# Editing a minibinder against IbaG

The starting design is a helical, 94-residue minibinder aimed at the acid stress protein IbaG from Buchnera aphidicola. All structures and binding outcomes here come from computation, not measurement.

Target: MKLLHTEIKNILKNKLLLKEIIIKGFEKNIEIIAIGQIFLNLKQVQRQKIIYAPLMKYFENNDIHSICIEAYTLKEWSKIQKKM

Starting binder: PNLPPDVQFIIMRLYFLQQRLKEKRKSLSEEDKAIADELDKLIDEFMEVADNNEKPSDEFIESLMESLRKIKPRLPKRYAKQLEKVLEILEKMQ

The predicted pose of the binder on its target:
Amino acid sequence: MKLLHTEIKNILKNKLLLKEIIIKGFEKNIEIIAIGQIFLNLKQVQRQKIIYAPLMKYFENNDIHSICIEAYTLKEWSKIQKKM
Amino acid sequence: PNLPPDVQFIIMRLYFLQQRLKEKRKSLSEEDKAIADELDKLIDEFMEVADNNEKPSDEFIESLMESLRKIKPRLPKRYAKQLEKVLEILEKMQ
């Protein structure tokens, strides 16, 4: 586990009301899967902004190069899991 | 919900640029405030297109690129570099 990934996970858990968060990726190229009712009735860009806001510092410091986000409500996540 | 990776990278960079300009607004000249307002409108337009989950038309992408190319030389170098990265991705989408 990379220190950056642990820090990102802890920040998102502390700032956002999420049911589950999965951090993946390699070094500074981060993949985030966030599951929570906080996304209910929100469009994709709005969901992205919610996740980006607490991470502003890491982008400014060049600690993060890229972020790829999948943001789901509990219902949406359940449908994806059944499809698999 | 899946925005394409290219679109997400553009959103990320535009979002951070937009927020940084809002944070620094009080220290901006009147000319730089006007440039920031132009950019803010373009970013909001792109964000709305991305929220529709439709593939942006080639016409829309080309229009956005043209507008960003006009704004880029009017920005301080540190902000212009972010627009350069966005332009590179937009060019790749064509």

The binder's first helix lies across the target, with Met12, Tyr15 and Phe16 against a largely hydrophobic patch formed by target Tyr52, Ala53, Met56 and Phe59. Binder Gln8 and Arg13 hydrogen-bond to the target backbone at Ile69 and His65, respectively. From the second helix, Met47 rests on target Val45 and Lys49, while Asp51 hydrogen-bonds to the backbone of target Gln44 and Val45.

Each trial edits the best binder so far, called the baseline.

## Trial 1: Positions 11, 19 and 23

Benchmarked against the baseline, a variant with tyrosine in place of Ile11, asparagine in place of Gln19 and glutamine in place of Glu23 ranks far lower for predicted binding.

The new tyrosine gains a hydrogen bond to target Lys49, but binder Met47 loses that lysine and Asp51 loses its bond to target Gln44. Asn19 only grazes target Met56. The bulky ring may be crowding out existing contacts.

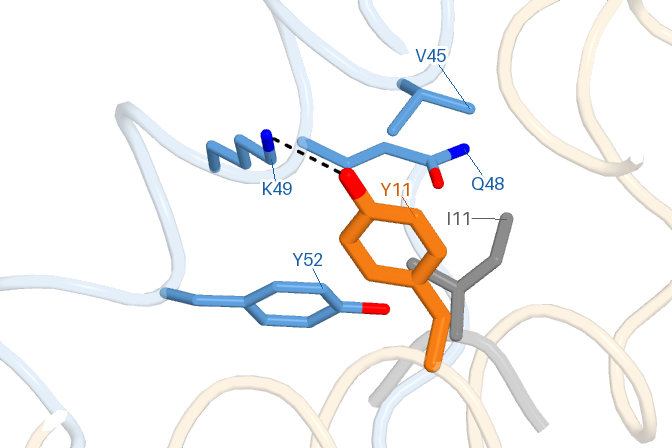
Tyrosine in place of Ile11 near target Val45 and Lys49, with the old side chain gray, the new one orange and target residues blue. Dashes in these pictures mark polar contacts in a single prediction; some don't hold up in repeat predictions, and the text doesn't count them.

## Trial 2: Positions 1 and 3

Aspartate in place of Pro1 and alanine in place of Leu3 leave predicted binding about flat.

Position 1 brushes target Gln44 either way. Alanine gives up the leucine's packing against target Gln44 and Gln48, which suggests those contacts contribute little. The baseline stays.

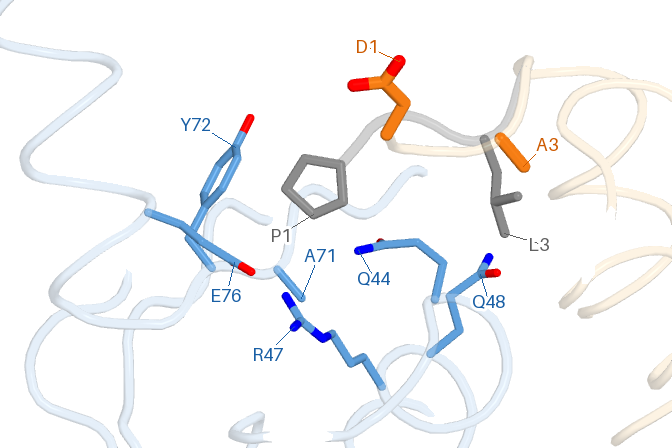
Aspartate in place of Pro1 and alanine in place of Leu3, near target Gln44 and Gln48.

## Trial 3: Positions 3, 9 and 19

With isoleucine in place of Leu3, tryptophan in place of Phe9 and alanine in place of Gln19, the design is predicted to bind about as well as the baseline.

Ile3 trades target Gln48 for Val45, Trp9 still meets target Ser66, and Ala19 still reaches target Met56. These positions appear to tolerate some change in shape, but nothing is carried forward.

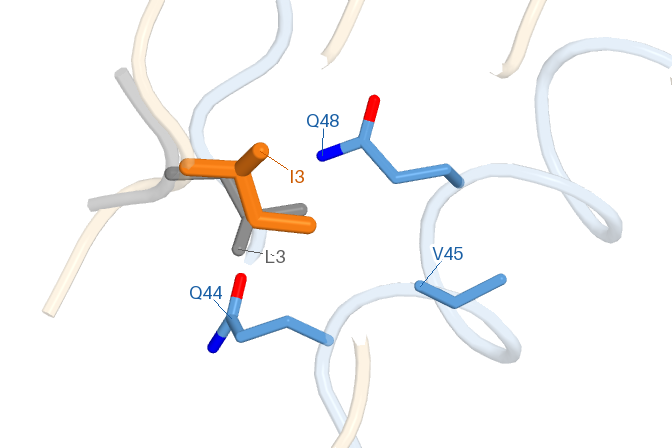
Isoleucine in place of Leu3, beside target Gln44, Val45 and Gln48.

## Trial 4: Positions 1, 8 and 20

The binder receives threonine in place of Pro1, leucine in place of Gln8 and lysine in place of Arg20. The predicted outcome is a large decline.

Leucine's side chain cannot hydrogen-bond, and the link to target Ile69 disappears. The pose shifts, and binder Met12 leaves target Phe59 and Ser66. Although Lys20 forms a salt bridge with target Glu60, the binder has plausibly lost a polar anchor.

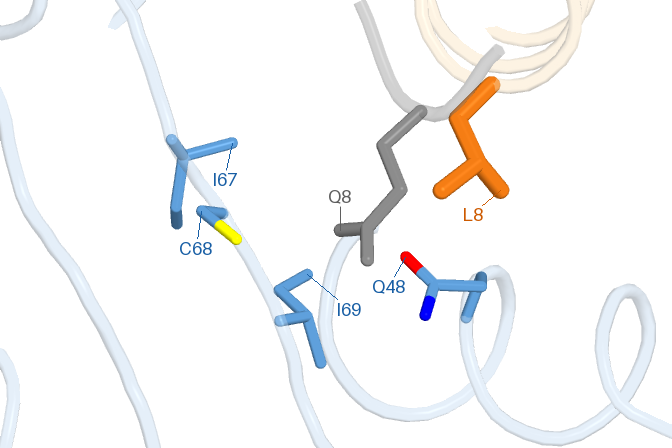
Leucine in place of Gln8, near target Gln48, Cys68 and Ile69.

## Trial 5: Positions 1 and 2

Serine in place of Pro1 and proline in place of Asn2 are predicted to make a tighter binder.

Ser1 remains marginal at target Gln44, but Pro2 settles against target Glu70, which the asparagine only skimmed. Proline restricts the backbone and may steady this terminal loop, though the edits are not tested separately. Both enter the baseline.

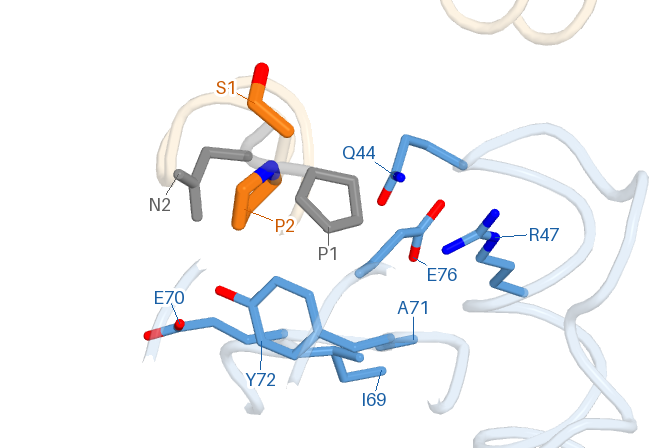
Serine in place of Pro1 and proline in place of Asn2, near target Gln44, Glu70 and Tyr72.

## Trial 6: Positions 8, 12 and 20

With glutamate in place of Gln8, tyrosine in place of Met12 and lysine in place of Arg20, the binder is expected to be far inferior.

Glu8 keeps the bond to target Ile69, and Lys20 preserves the salt bridge to target Glu60. Tyr12 adds a bond to the backbone of target His65, while binder Phe16 loses target Tyr52. A rigid ring may fit worse than flexible methionine, but the contacts leave so large a drop unexplained.

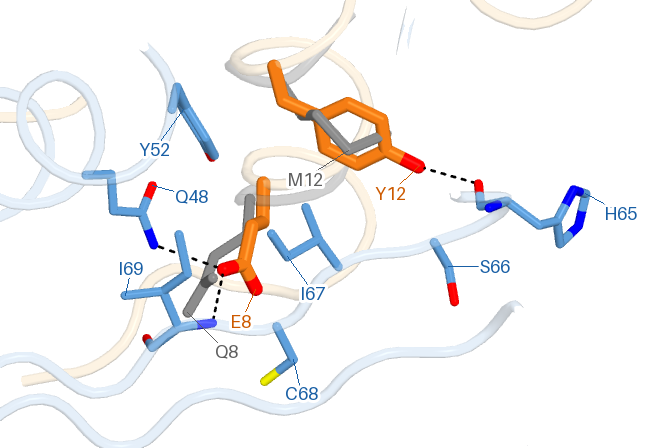
Glutamate in place of Gln8 and tyrosine in place of Met12, near target Gln48, Tyr52, His65 and Ile69.

## Trial 7: Positions 13, 16 and 51

A variant with serine in place of Arg13, lysine in place of Phe16 and tryptophan in place of Asp51 ranks far below the baseline for predicted binding.

It cannot be placed reliably on the target, so its contacts are unknown. Lysine brings charge to the position facing target Met56 and Phe59, and tryptophan removes the carboxylate that engaged the backbone of target Gln44 and Val45. Either could be costly.

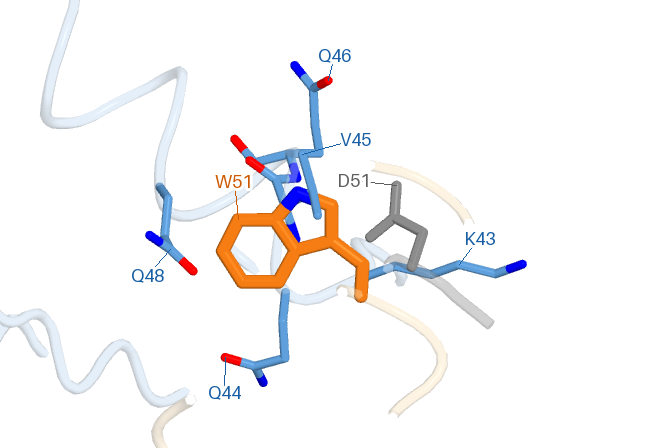
Tryptophan in place of Asp51 near target Lys43, Gln44 and Val45, with the variant laid onto the earlier design's pose.

## Trial 8: Positions 5, 20 and 78

Lysine in place of Pro5, tyrosine in place of Arg20 and histidine in place of Arg78 send predicted binding up.

Lys5 now lies against target Cys68. In the fourth helix, where Arg78 made no lasting contact, His78 hydrogen-bonds to the backbone of target Phe59 and packs against Phe59, Glu60 and Asn62. Tyr20 gives up the salt bridge to target Glu60, while binder Phe16 gains target Leu55. The broader interface may outweigh the lost charge pair. All three edits join the baseline.

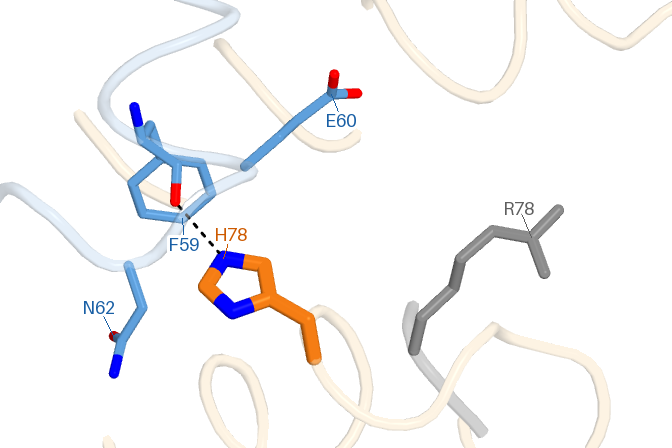
Histidine in place of Arg78 near target Phe59, Glu60 and Asn62, with the old binder laid onto the new pose.

## Trial 9: Positions 9, 18 and 47

With tyrosine in place of Phe9, arginine in place of Gln18 and phenylalanine in place of Met47, the design is predicted to bind worse.

Phe47 keeps the methionine's partners, and Tyr9 moves from target His65 to Ser66. Position 18, previously out of contact, now holds a positive charge near target Lys49, so repulsion may contribute.

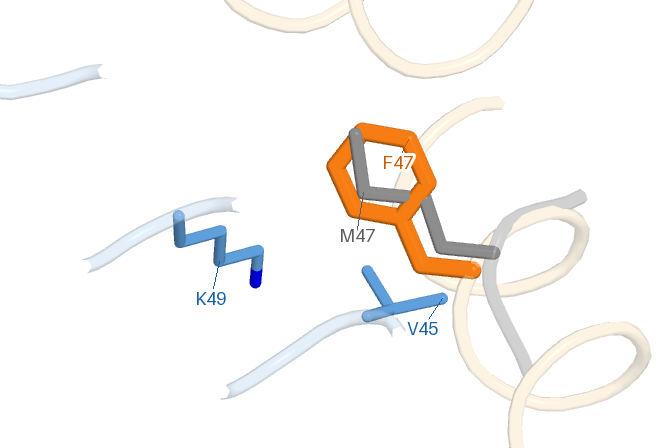
Phenylalanine in place of Met47, beside target Val45 and Lys49.

## Trial 10: Positions 3, 15 and 16

The edits are methionine in place of Leu3, arginine in place of Tyr15 and leucine in place of Phe16. Predicted binding declines sharply.

Tyr15 spanned target Lys49, Tyr52 and Ala53. Arginine holds only Tyr52 and brings like charge close to Lys49, a plausible penalty. Leu16 keeps target Met56 and Phe59 but loses Tyr52 and Leu55, and Met3 makes only glancing contact.

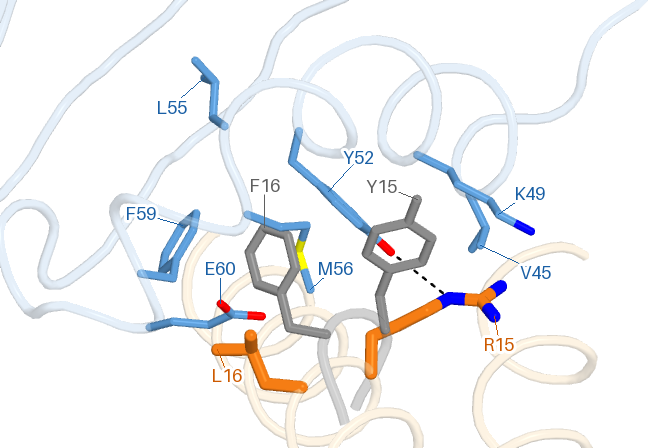
Arginine in place of Tyr15 and leucine in place of Phe16, near target Lys49, Tyr52, Met56 and Phe59.

## Trial 11: Positions 47 and 51

Arginine in place of Met47 and glutamine in place of Asp51 are predicted to make a much looser binder.

Arg47 keeps target Val45 but loses Lys49. Gln51 still touches target Lys43 and Val45, yet the backbone hydrogen bonds are gone. A short carboxylate suits the exposed amide groups at the start of a helix, so this loss probably matters.

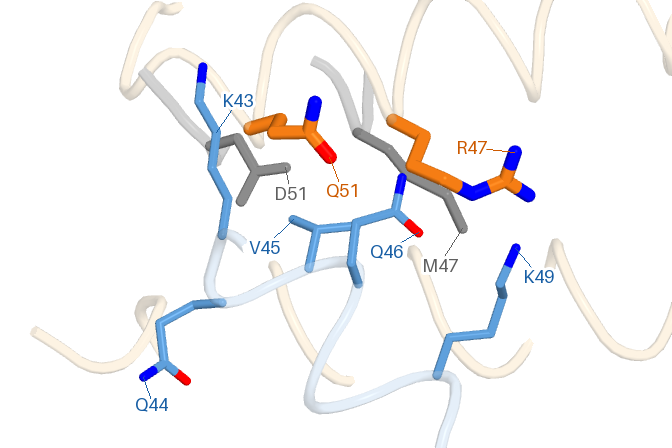
Arginine in place of Met47 and glutamine in place of Asp51, near target Lys43, Gln44, Val45 and Lys49.

## Trial 12: Positions 3, 11 and 48

With methionine in place of Leu3, valine in place of Ile11 and serine in place of Glu48, the binder is expected to be inferior.

Met3 moves from target Gln44 to Gln48, and Val11 packs against target Val45. Serine cannot keep the salt bridge between binder Glu48 and target Lys43, and binder Pro2 leaves target Glu70. Either loss could contribute.

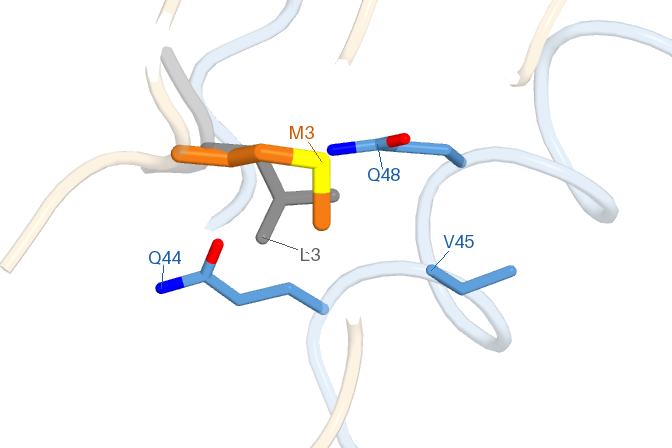
Methionine in place of Leu3, near target Gln44, Val45 and Gln48.

## Trial 13: Positions 15 and 79

A variant with aspartate in place of Tyr15 and arginine in place of Tyr79 ranks lower for predicted binding.

Asp15 still meets target Lys49 and hydrogen-bonds to target Tyr52, but loses Ala53. Tyr79 lay against target Phe59 and Glu60, hydrogen-bonding to the latter, whereas arginine offers only a salt bridge to Glu60. Charged contacts seem a poor exchange for these rings.

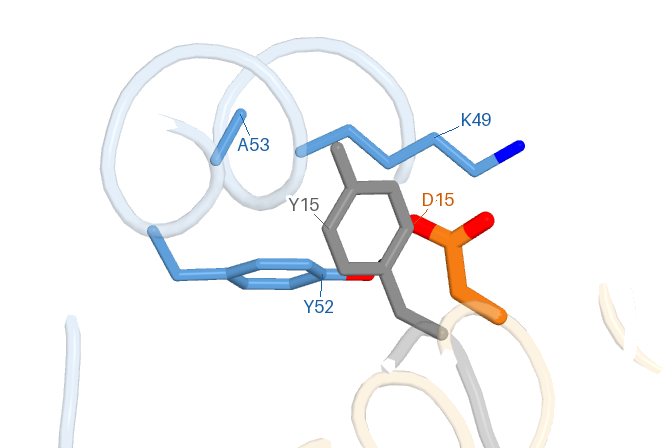
Aspartate in place of Tyr15, beside target Lys49, Tyr52 and Ala53.

## Trial 14: Positions 13 and 16

Phenylalanine in place of Arg13 and asparagine in place of Phe16 send predicted binding far down.

Phe13 loses the arginine's contacts with target Phe59 and His65. Asn16 retains only target Met56, and binder His78 loses its bond to target Phe59. A small polar side chain at 16 probably leaves the hydrophobic patch poorly covered.

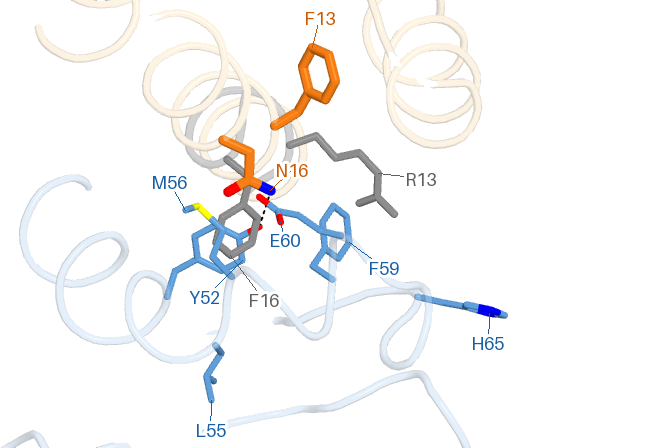
Phenylalanine in place of Arg13 and asparagine in place of Phe16, near target Met56, Phe59 and His65.

## Trial 15: Positions 15, 20 and 23

With arginine in place of Tyr15, phenylalanine in place of Tyr20 and leucine in place of Glu23, the design is predicted to bind far worse.

Neither Phe20 nor Leu23 holds the target, whereas Glu23 rested on target Met56. Arg15 again sits near target Lys49. A second large drop with this arginine strengthens the case for repulsion without isolating it.

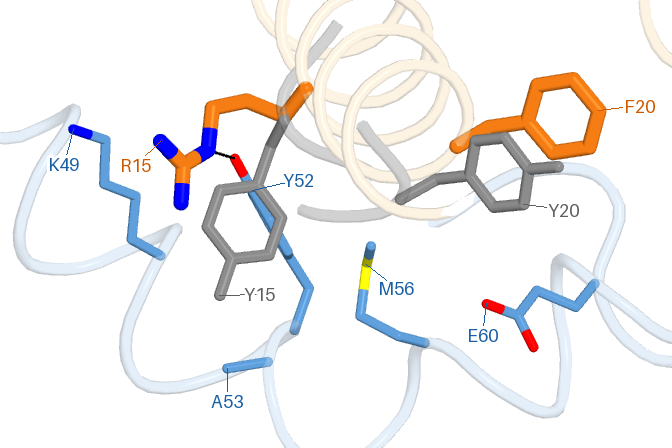
Arginine in place of Tyr15 and phenylalanine in place of Tyr20, near target Lys49, Tyr52, Met56 and Glu60.

## Trial 16: Positions 16, 52 and 79

The binder takes tyrosine in place of Phe16, glutamine in place of Asn52 and isoleucine in place of Tyr79. The predicted result is a steep decline.

Tyr16 hydrogen-bonds to target Glu60 and keeps Met56, but leaves Tyr52, Leu55 and Phe59. Its hydroxyl may draw the ring away from the patch. Ile79 loses hold of the target too, so Phe59 loses cover from both positions. Binder position 52 had little contact to lose.

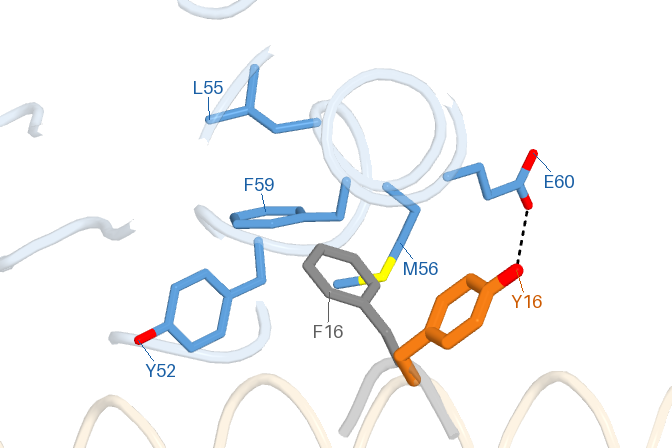
Tyrosine in place of Phe16, near target Tyr52, Met56, Phe59 and Glu60.

## Trial 17: Positions 5 and 9

Asparagine in place of Lys5 and tyrosine in place of Phe9 are predicted to loosen binding greatly.

The shorter Asn5 scarcely reaches target Cys68, Tyr9 again trades target His65 for Ser66, and binder Arg13 slips off target Phe59. These modest changes do not readily explain the size of the drop.

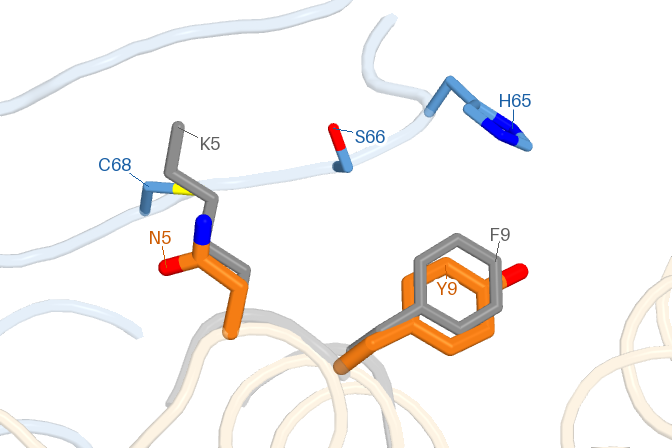
Asparagine in place of Lys5 and tyrosine in place of Phe9, near target His65, Ser66 and Cys68.

## Trial 18: Positions 13, 16 and 23

With methionine in place of Arg13, isoleucine in place of Phe16 and aspartate in place of Glu23, the binder is expected to be roughly equivalent to the baseline, which stays.

Met13 loses the arginine's contacts and Asp23 sits near like-charged target Glu60, but Ile16 still covers target Met56 and Phe59. Neither Arg13 nor a ring at 16 therefore seems essential. Leu16 kept the same partners in trial 10, which points toward that trial's other edits, although shape could also matter.

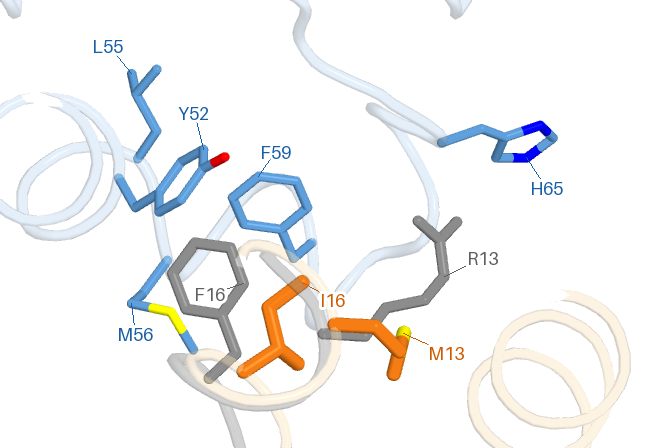
Methionine in place of Arg13 and isoleucine in place of Phe16, near target Met56, Phe59 and His65.

## The resulting design

The overall best design comes from trial 8 and carries Ser1, Pro2, Lys5, Tyr20 and His78. It is predicted to bind far better than the start, with a confidently modelled interface.

Final binder: SPLPKDVQFIIMRLYFLQQYLKEKRKSLSEEDKAIADELDKLIDEFMEVADNNEKPSDEFIESLMESLRKIKPRLPKHYAKQLEKVLEILEKMQ

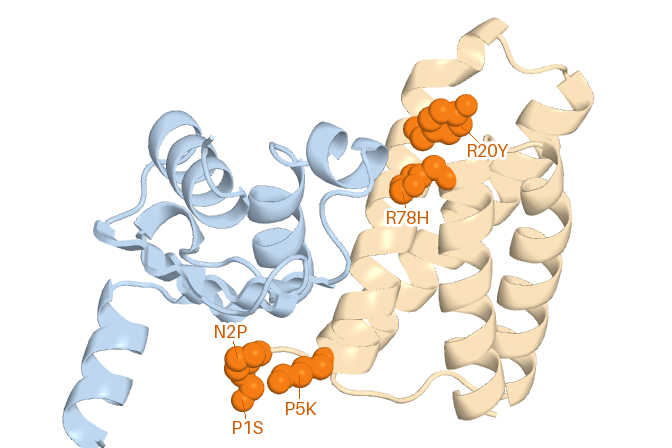
The final complex, with the target pale blue, the binder pale orange and side chains that differ from the start as orange spheres.

## What IbaG wants from a binder

Because the edits come in groups, preferences at individual positions are inferences. The predictions favor hydrophobic cover over target Tyr52, Met56 and Phe59: methionine at binder position 12, tyrosine at 15, and phenylalanine or perhaps isoleucine at 16. His78 and Tyr79 extend that cover around target Phe59 and Glu60, while Pro2 and Lys5 reach the strand bearing target Cys68 and Glu70.

They also favor well-placed polar anchors: binder Gln8 at the backbone of target Ile69, Asp51 at the backbone of target Gln44 and Val45, and Glu48 beside target Lys43, with Met47 packed against target Val45 and Lys49.

Binder positions 3, 13 and 19 allow some latitude. The predictions argue against positive charge near target Lys49, polar or charged groups at binder position 16, and tyrosine at 9, 11 or 12. A new hydrogen bond or salt bridge is no assurance of better predicted binding when existing packing is lost.